The target was the ATP synthase F1 complex delta/epsilon subunit N-terminal domain-containing protein from Candidatus Beckwithbacteria.

Target sequence: MAEDKSKLHLIIVDPDKIIYEGDALRVFAPGKIAELALLPQHTPLYSELTAGTIKVEEVSGGNQEFKIDGGVAKIQNNELHILIGF

Starting binder sequence: DDQEEEEESESRRRIRQQFLRFLFDLMEDLIQAFFPGKEIDFDFDFDIANAEEFLEEITRLLKKADDGDDGVRAFKKAIKLFKLFLEREKREQQ

Co-folded model of the target and the binder:
């Protein structure tokens, strides 16, 4: 249940490690057709990700980037889960 | 050195369990989105054979779905990831 509508809780994982866990204002992910912009209050979405870069604008004001070879993204109820490593 | 190796093995096991938990949560959500009311009545952590049977059943159900749907493609990719993870688990137990 998302109690804060201004942020996403982002988790990026692979089978061997948690790549990132934190709160974000906005996340960009490499979708099949175009880059996805994933924001708080996004409608439910399940998407295949391609090779590219995940870009994270953190609530703290920082920015993080993660290069990936592909994956699956799910956003719902201000939670964003990205599974990679295949 | 032996203690460090044992600690790394336990850490990898914890991360593997957490990945499986997230993957299972993703699978459960996708199943409810595409097949409302379908239940999962086994423990993925302890029952690889039932997990494999379940994934084959879901794969069969998805054969009729429209592959042009981004959600369907994501679901099929998640199933593929889960199958690969289960194959890795089987090798490590043998």
């Amino acid at each position: 249940m998302a109690e804060d509508k201004s942020k996403l809780h982002l988790i990026i994982v692979d089978p061997d490690k948690i790549i990132y866990e934190g709160d974000a204002l906005r996340v960009f992910a490499p979708g099949k057709i175009a880059e996805l912009a994933l924001l708080p209050q996004h409608t439910p979405l399940y998407s295949e990700l391609t090779a590219g870069t995940i870009k994270v604008e953190e609530v703290s004001g920082g920015n993080q980037e993660f290069k990936i070879d592909g994956g699956v993204a799910k956003i719902q109820n201000n939670e964003l889960h990205i599974l990679i490593g295949f | 050195d032996d203690q460090e190796e044992e600690e790394e093995s336990e850490s990898r096991r914890r991360i593997r369990q957490q990945f499986l938990r997230f993957l299972f949560d993703l699978m459960e959500d996708l199943i409810q989105a595409f097949f409302p009311g379908k239940e999962i009545d086994f423990d993925f952590d302890f029952d690889i054979a039932n997990a494999e049977e379940f994934l084959e059943e879901i794969t069969r159900l998805l054969k009729k779905a429209d592959d042009g749907d981004d959600g369907v493609r994501a679901f099929k990719k998640a199933i593929k990831l889960f199958k690969l993870f289960l194959e890795r688990e089987k090798r490590e137990q043998q």

All structures and outcomes below are computed predictions, plausible but untested by experiment.

The first mutant changed binder lysine 77 to alanine. In helix 3, the lysine had lain against the target's Glu48, Val72 and Phe86 and formed a salt bridge with Glu48. Predicted affinity rose, and the mutant became the template, the best design so far and the basis for further mutations. Ala77 touched only Glu48. Fitting a long, charged side chain beside hydrophobic residues may have cost more than the salt bridge returned.

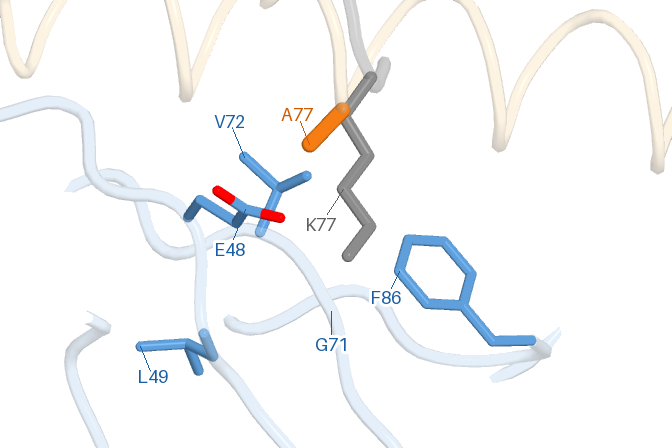
Lysine 77 to alanine near target Glu48, Val72 and Phe86, with the old side chain gray, the new one orange and target residues blue. The close-ups each come from a single predicted structure, whose polar contacts are dashed; only those that persist from model to model count as bonds in the text.

Binder alanine 77, resting on target Glu48, was then changed to leucine. The calculation strongly disfavored this, and Ala77 stayed. No reliable bound arrangement emerged. The site probably had little room for a branched side chain, whereas lysine could at least bend away.

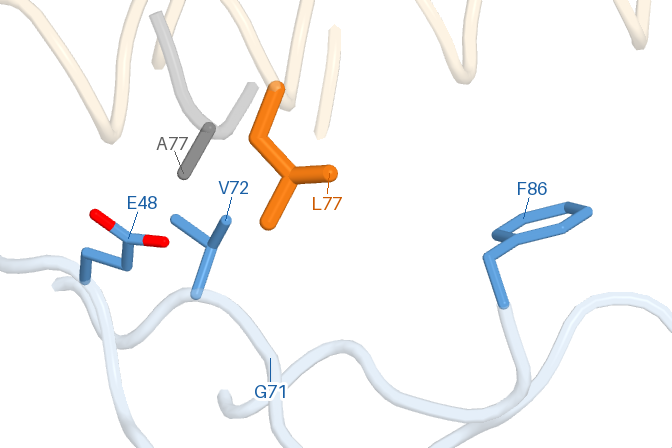
Alanine 77 to leucine, with target Glu48, Gly71, Val72 and Phe86.

In helix 1, binder phenylalanine 22 was changed to methionine. Its ring had covered target Ile11, Val13, His81 and Leu83. Predicted binding improved, and Met22 entered the template. It kept the same partners, so a flexible hydrophobic chain may have suited this strand surface better than a rigid ring.

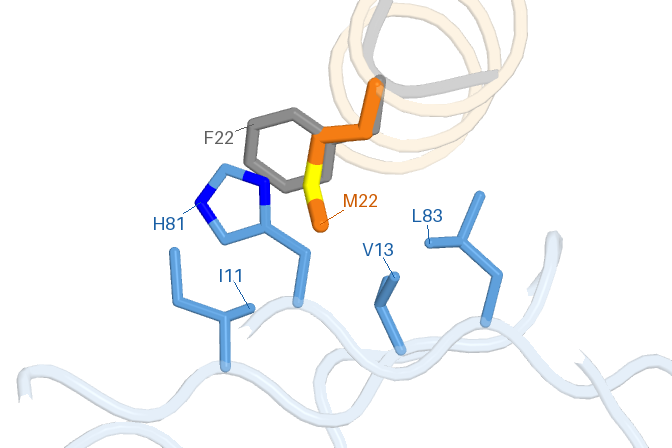
Phenylalanine 22 to methionine, with target Ile11, Val13, His81 and Leu83.

One mutant paired binder methionine 22 to valine, on that same patch, with leucine 84 to glutamine, which replaced a helix 3 residue lying on target Phe86. Predicted binding was essentially unchanged, and neither mutation was kept. Val22 reached only His81 and Leu83, Gln84 still met Phe86, and binder Leu81 lost target Ile84. Both substitutions may have been tolerated, or their effects may have canceled.

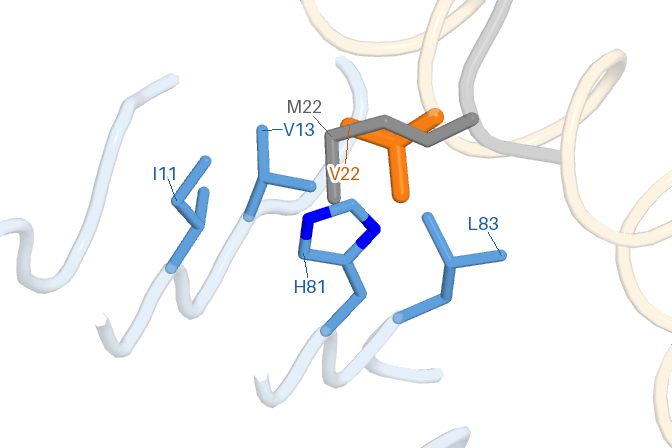
Methionine 22 to valine, with target Ile11, Val13, His81 and Leu83.

Binder aspartate 29 to tryptophan was combined with lysine 80 to methionine. Asp29 had packed against and hydrogen-bonded to target Tyr46 and formed a salt bridge with Lys74, while Lys80 had no lasting target contact. Predicted affinity fell sharply, and the template stood. Trp29 spread over target Pro44, Leu45, Tyr46 and Gln76, binder Phe34 reached Tyr46, and Met80 remained unengaged. Losing the aspartate's polar bonds was the likeliest cause, although the mutations were not separated.

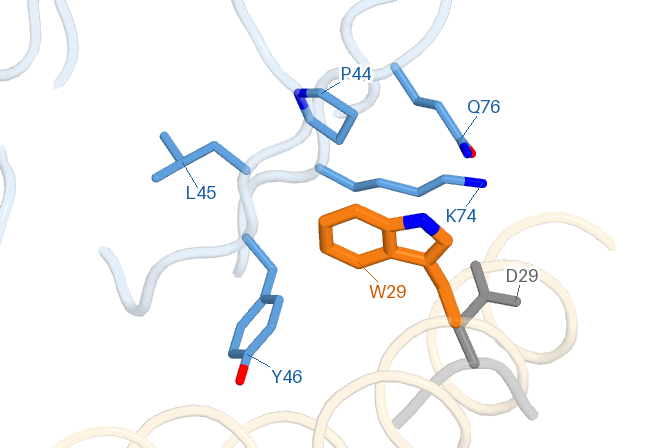
Aspartate 29 to tryptophan, with target Pro44, Leu45, Tyr46, Lys74 and Gln76.

Binder leucine 81, in helix 3 against target Gly71, Leu83 and Ile84, was changed to methionine. The calculation disfavored the mutant, so leucine remained. Met81 touched Gly71, Val72, Leu83 and Phe86, and binder Phe19 and Phe85 also met Phe86, but Asp29 lost its hydrogen bond to target Tyr46. The longer side chain may have shifted how the helices sat.

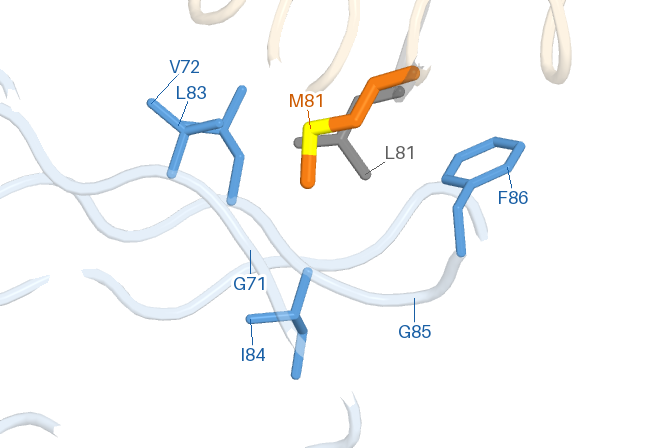
Leucine 81 to methionine, with target Gly71, Val72 and Leu83 through Phe86.

Binder arginine 16 to leucine and leucine 26 to isoleucine came together in helix 1. Arg16 had only grazed target Pro15, and Leu26 had contacted Tyr46, Val72 and Lys74. The pair was favored by the calculation and joined the template. Leu16 settled on Pro15, Ile26 retained only Lys74, and binder Leu81 lost target Ile84. Hydrophobic cover for the proline ring offered a plausible reason, but neither mutation could be credited alone.

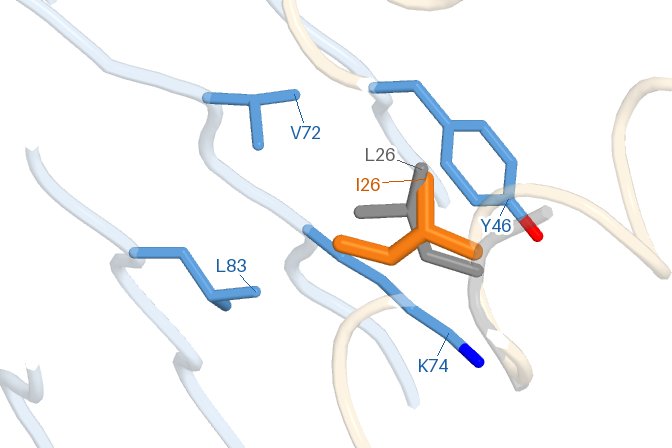
Leucine 26 to isoleucine, with target Tyr46, Val72, Lys74 and Leu83.

Binder glutamine 18, in faint contact with target Ile11 and Ile18, was changed to leucine. Predicted affinity hardly moved, and the mutation was not adopted. Leu18 did pack against Ile18, but this apparently peripheral contact added little.

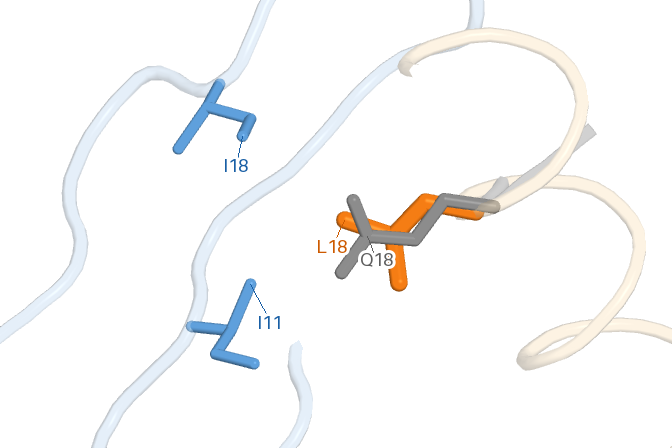
Glutamine 18 to leucine, with target Ile11 and Ile18.

Binder methionine 22, spanning target Ile11, Val13, His81 and Leu83, was next changed to threonine. Predicted binding was reduced, and methionine stayed. Like valine, threonine reached only His81 and Leu83. The two are similar in shape, which suggested that the hydroxyl was unwelcome on this largely nonpolar patch.

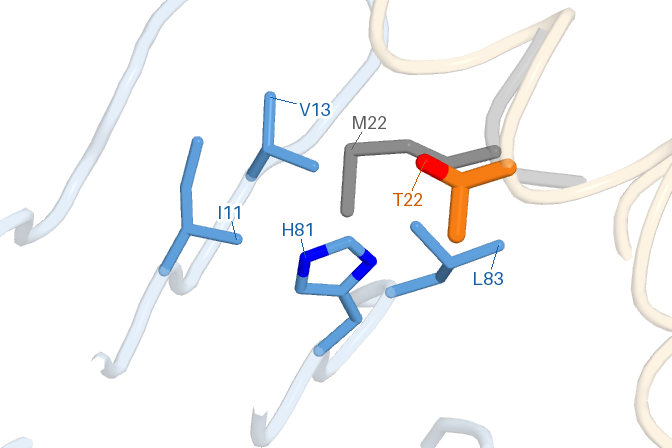
Methionine 22 to threonine, with target Ile11, Val13, His81 and Leu83.

Binder leucine 81 to methionine was tried in the current template, where the leucine touched only target Leu83. Predicted affinity fell, and leucine was again retained. Met81 added Gly71, Val72 and Phe86, while binder Phe19 gained target Phe86 and Ile26 gained Val72 and Leu83. These wider contacts did not explain the loss, though leucine's shape may simply have fitted better.

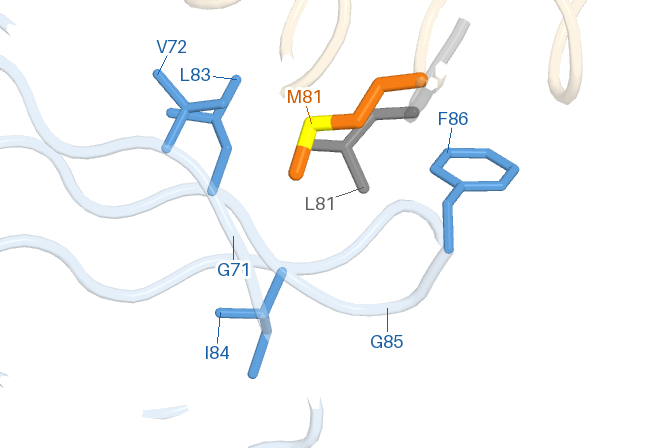
Leucine 81 to methionine, with target Gly71, Val72 and Leu83 through Phe86.

Binder alanine 78, which brushed target Val72 from helix 3, was changed to glycine. This was disfavored by the calculation and dropped. Gly78 was similarly marginal to Val72, and binder Ile26 picked up target Tyr46 and Val72. Glycine's flexibility may have destabilized the helix.

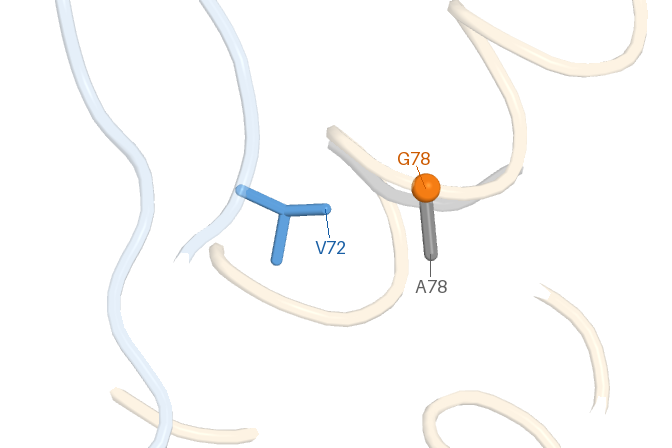
Alanine 78 to glycine, with target Val72.

Another mutant joined binder isoleucine 26 to glutamate with phenylalanine 85 to isoleucine. Ile26 had leaned on target Lys74, and Phe85 had just reached Phe86. Predicted binding was greatly reduced, and both were discarded. The complex could not be modelled with confidence. Burying a charge near target Val72 and Leu83 could have been costly despite the nearby lysine, but losing the ring at 85 might also have mattered.

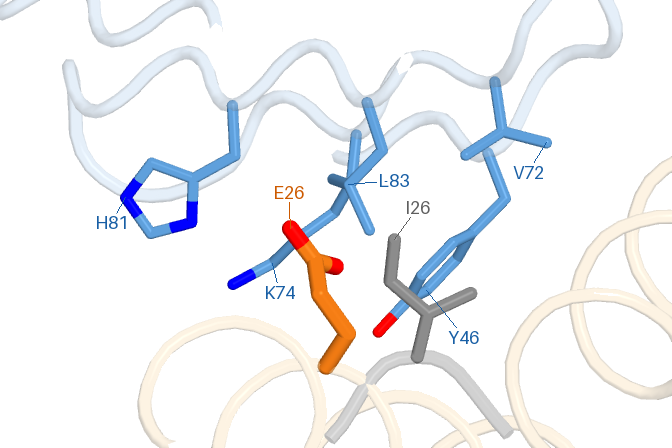
Isoleucine 26 to glutamate, with target Tyr46, Val72, Lys74, His81 and Leu83.

Binder methionine 22, still on target Ile11, Val13, His81 and Leu83, was changed to leucine. Predicted binding was about the same, so the template kept methionine. Leu22 contacted only His81 and Leu83. Reaching Ile11 and Val13 thus seemed dispensable, provided the side chain was nonpolar and not aromatic.

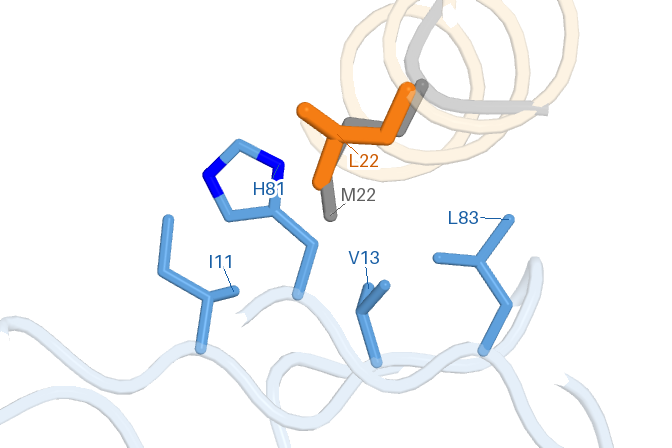
Methionine 22 to leucine, with target Ile11, Val13, His81 and Leu83.

Binder arginine 88, which formed a salt bridge from helix 3 to Asp16 in a target loop, was changed to serine. Predicted affinity fell, and arginine was kept. Ser88 touched target Phe86 instead, and binder Ile26 gained target Leu83. Neither contact appeared to make up for the lost charge pair.

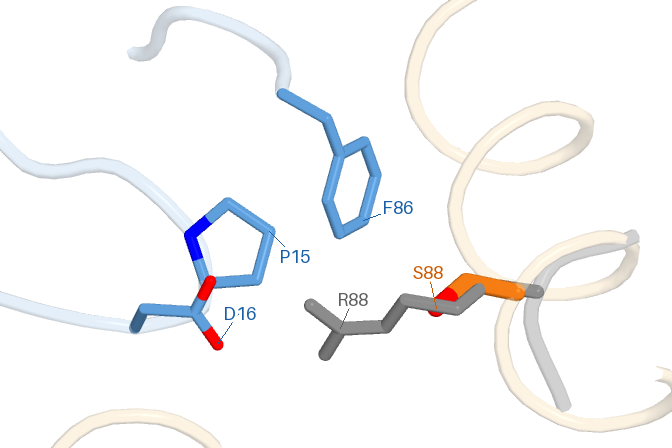
Arginine 88 to serine, with target Pro15, Asp16 and Phe86.

Binder alanine 33, in helix 1 with no persistent target contact, was changed to isoleucine. The calculation showed no clear preference, leaving alanine in place. Ile33 merely skimmed target Tyr46, probably too lightly to matter.

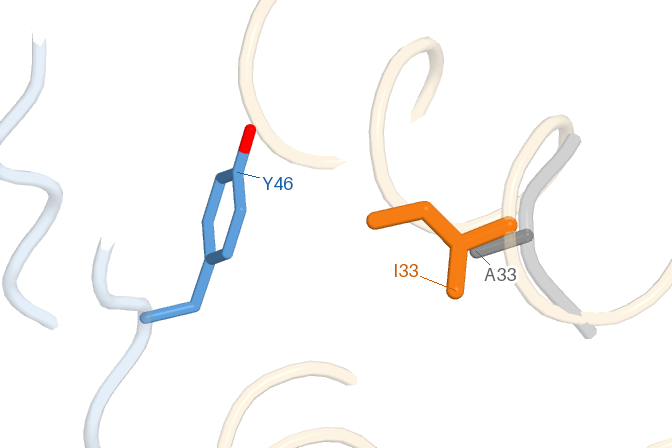
Alanine 33 to isoleucine, with target Tyr46.

Binder phenylalanine 19 was changed to threonine. From helix 1, its ring had nestled against target Val13, Asp14, Pro15 and Leu83. Predicted affinity dropped steeply, and the template was retained. No dependable binding position was found, suggesting that the ring was an anchor that a small polar residue could not replace.

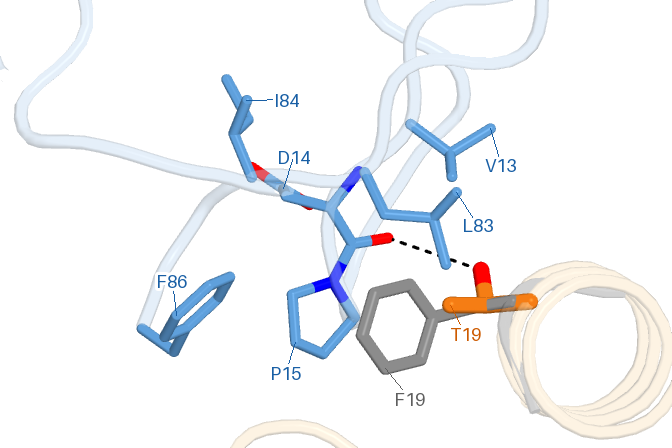
Phenylalanine 19 to threonine, with target Val13, Asp14, Pro15, Leu83, Ile84 and Phe86.

Binder serine 9 to lysine was combined with leucine 16 to arginine. Ser9 had no regular target partner, and Leu16 had covered target Pro15. Predicted binding was reduced, and neither mutation was carried forward. Lys9 stayed clear of the target and Arg16 scarcely reached Pro15, although binder Ile26 gained target Leu83 and binder Leu81 regained Ile84. This supported a role for Leu16, though an effect of Lys9 could not be excluded.

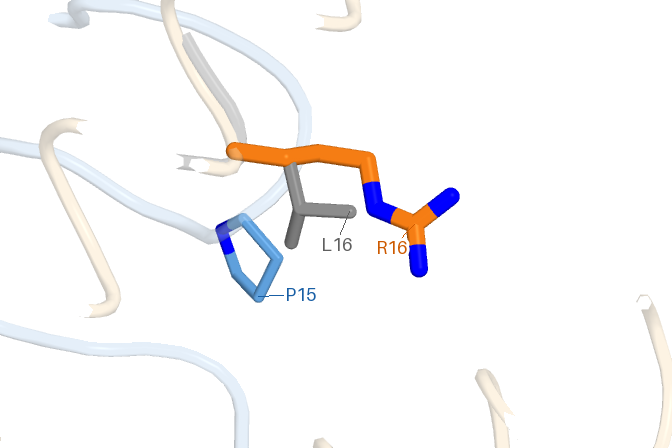
Leucine 16 to arginine, with target Pro15.

Binder leucine 81 to alanine was paired with leucine 84 to isoleucine. The leucines had rested on target Leu83 and Phe86, respectively. The mutant was heavily disfavored by the calculation and set aside. Ala81 left Leu83 for Phe86, which Ile84 and binder Phe19 also touched, while binder Ile26 met target Leu83 and Arg73 met Lys32. Alanine may have left a cavity, though isoleucine's poorer helix preference could have contributed.

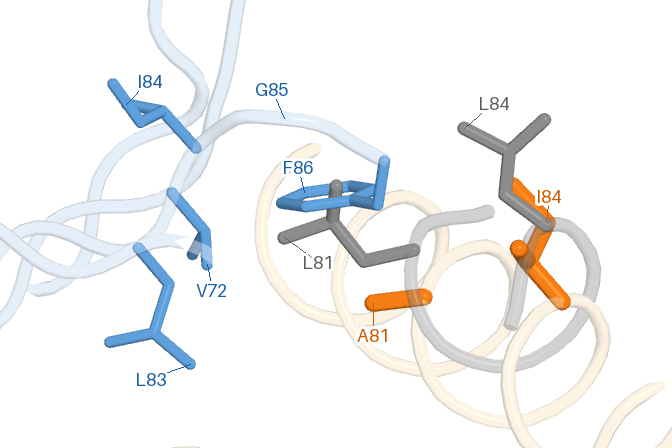
Leucine 81 to alanine and leucine 84 to isoleucine, with target Val72 and Leu83 through Phe86.

The best design overall carried arginine 16 to leucine, phenylalanine 22 to methionine, leucine 26 to isoleucine and lysine 77 to alanine. Its predicted binding was far better than that of the starting binder, and its interface was modelled with confidence.

Final binder sequence: DDQEEEEESESRRRILQQFLRMLFDIMEDLIQAFFPGKEIDFDFDFDIANAEEFLEEITRLLKKADDGDDGVRAFKAAIKLFKLFLEREKREQQ

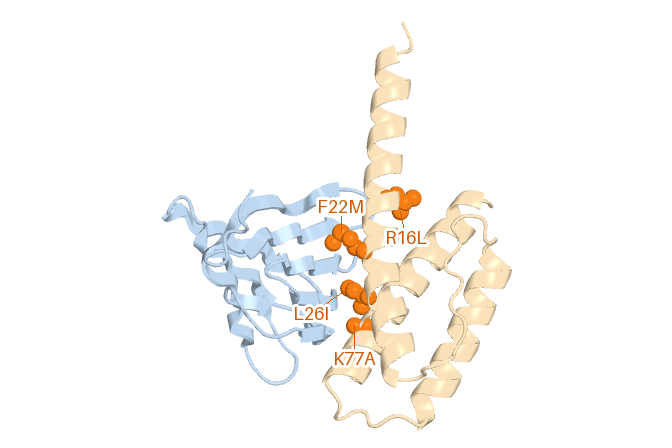
The final complex, with the target pale blue, the binder pale orange and the side chains that differ from the start as orange spheres.

The predictions favored a binder that laid helices 1 and 3 across the target's hydrophobic strand surface around Val13 and Leu83. On the binder, that meant the large ring of Phe19, methionine or leucine at 22, leucine at 81 and alanine at 77 and 78. With less certainty, because they were tested in pairs, it also meant leucine at 16 over target Pro15 and a nonpolar residue at 26. Binder Ile15, Leu23, Leu30 and Ala74 lined the interface but were never varied.

The favored polar contacts were binder Arg88 with target Asp16 and, probably, binder Asp29 with target Tyr46 and Lys74. The calculations argued against polar residues at binder positions 19 and 22 and probably 26, bulk at 77, glycine at 78, and methionine or probably alanine at 81. Larger hydrophobic residues at 18 and 33 brought no predicted gain, and additional contacts alone were a poor guide to predicted affinity.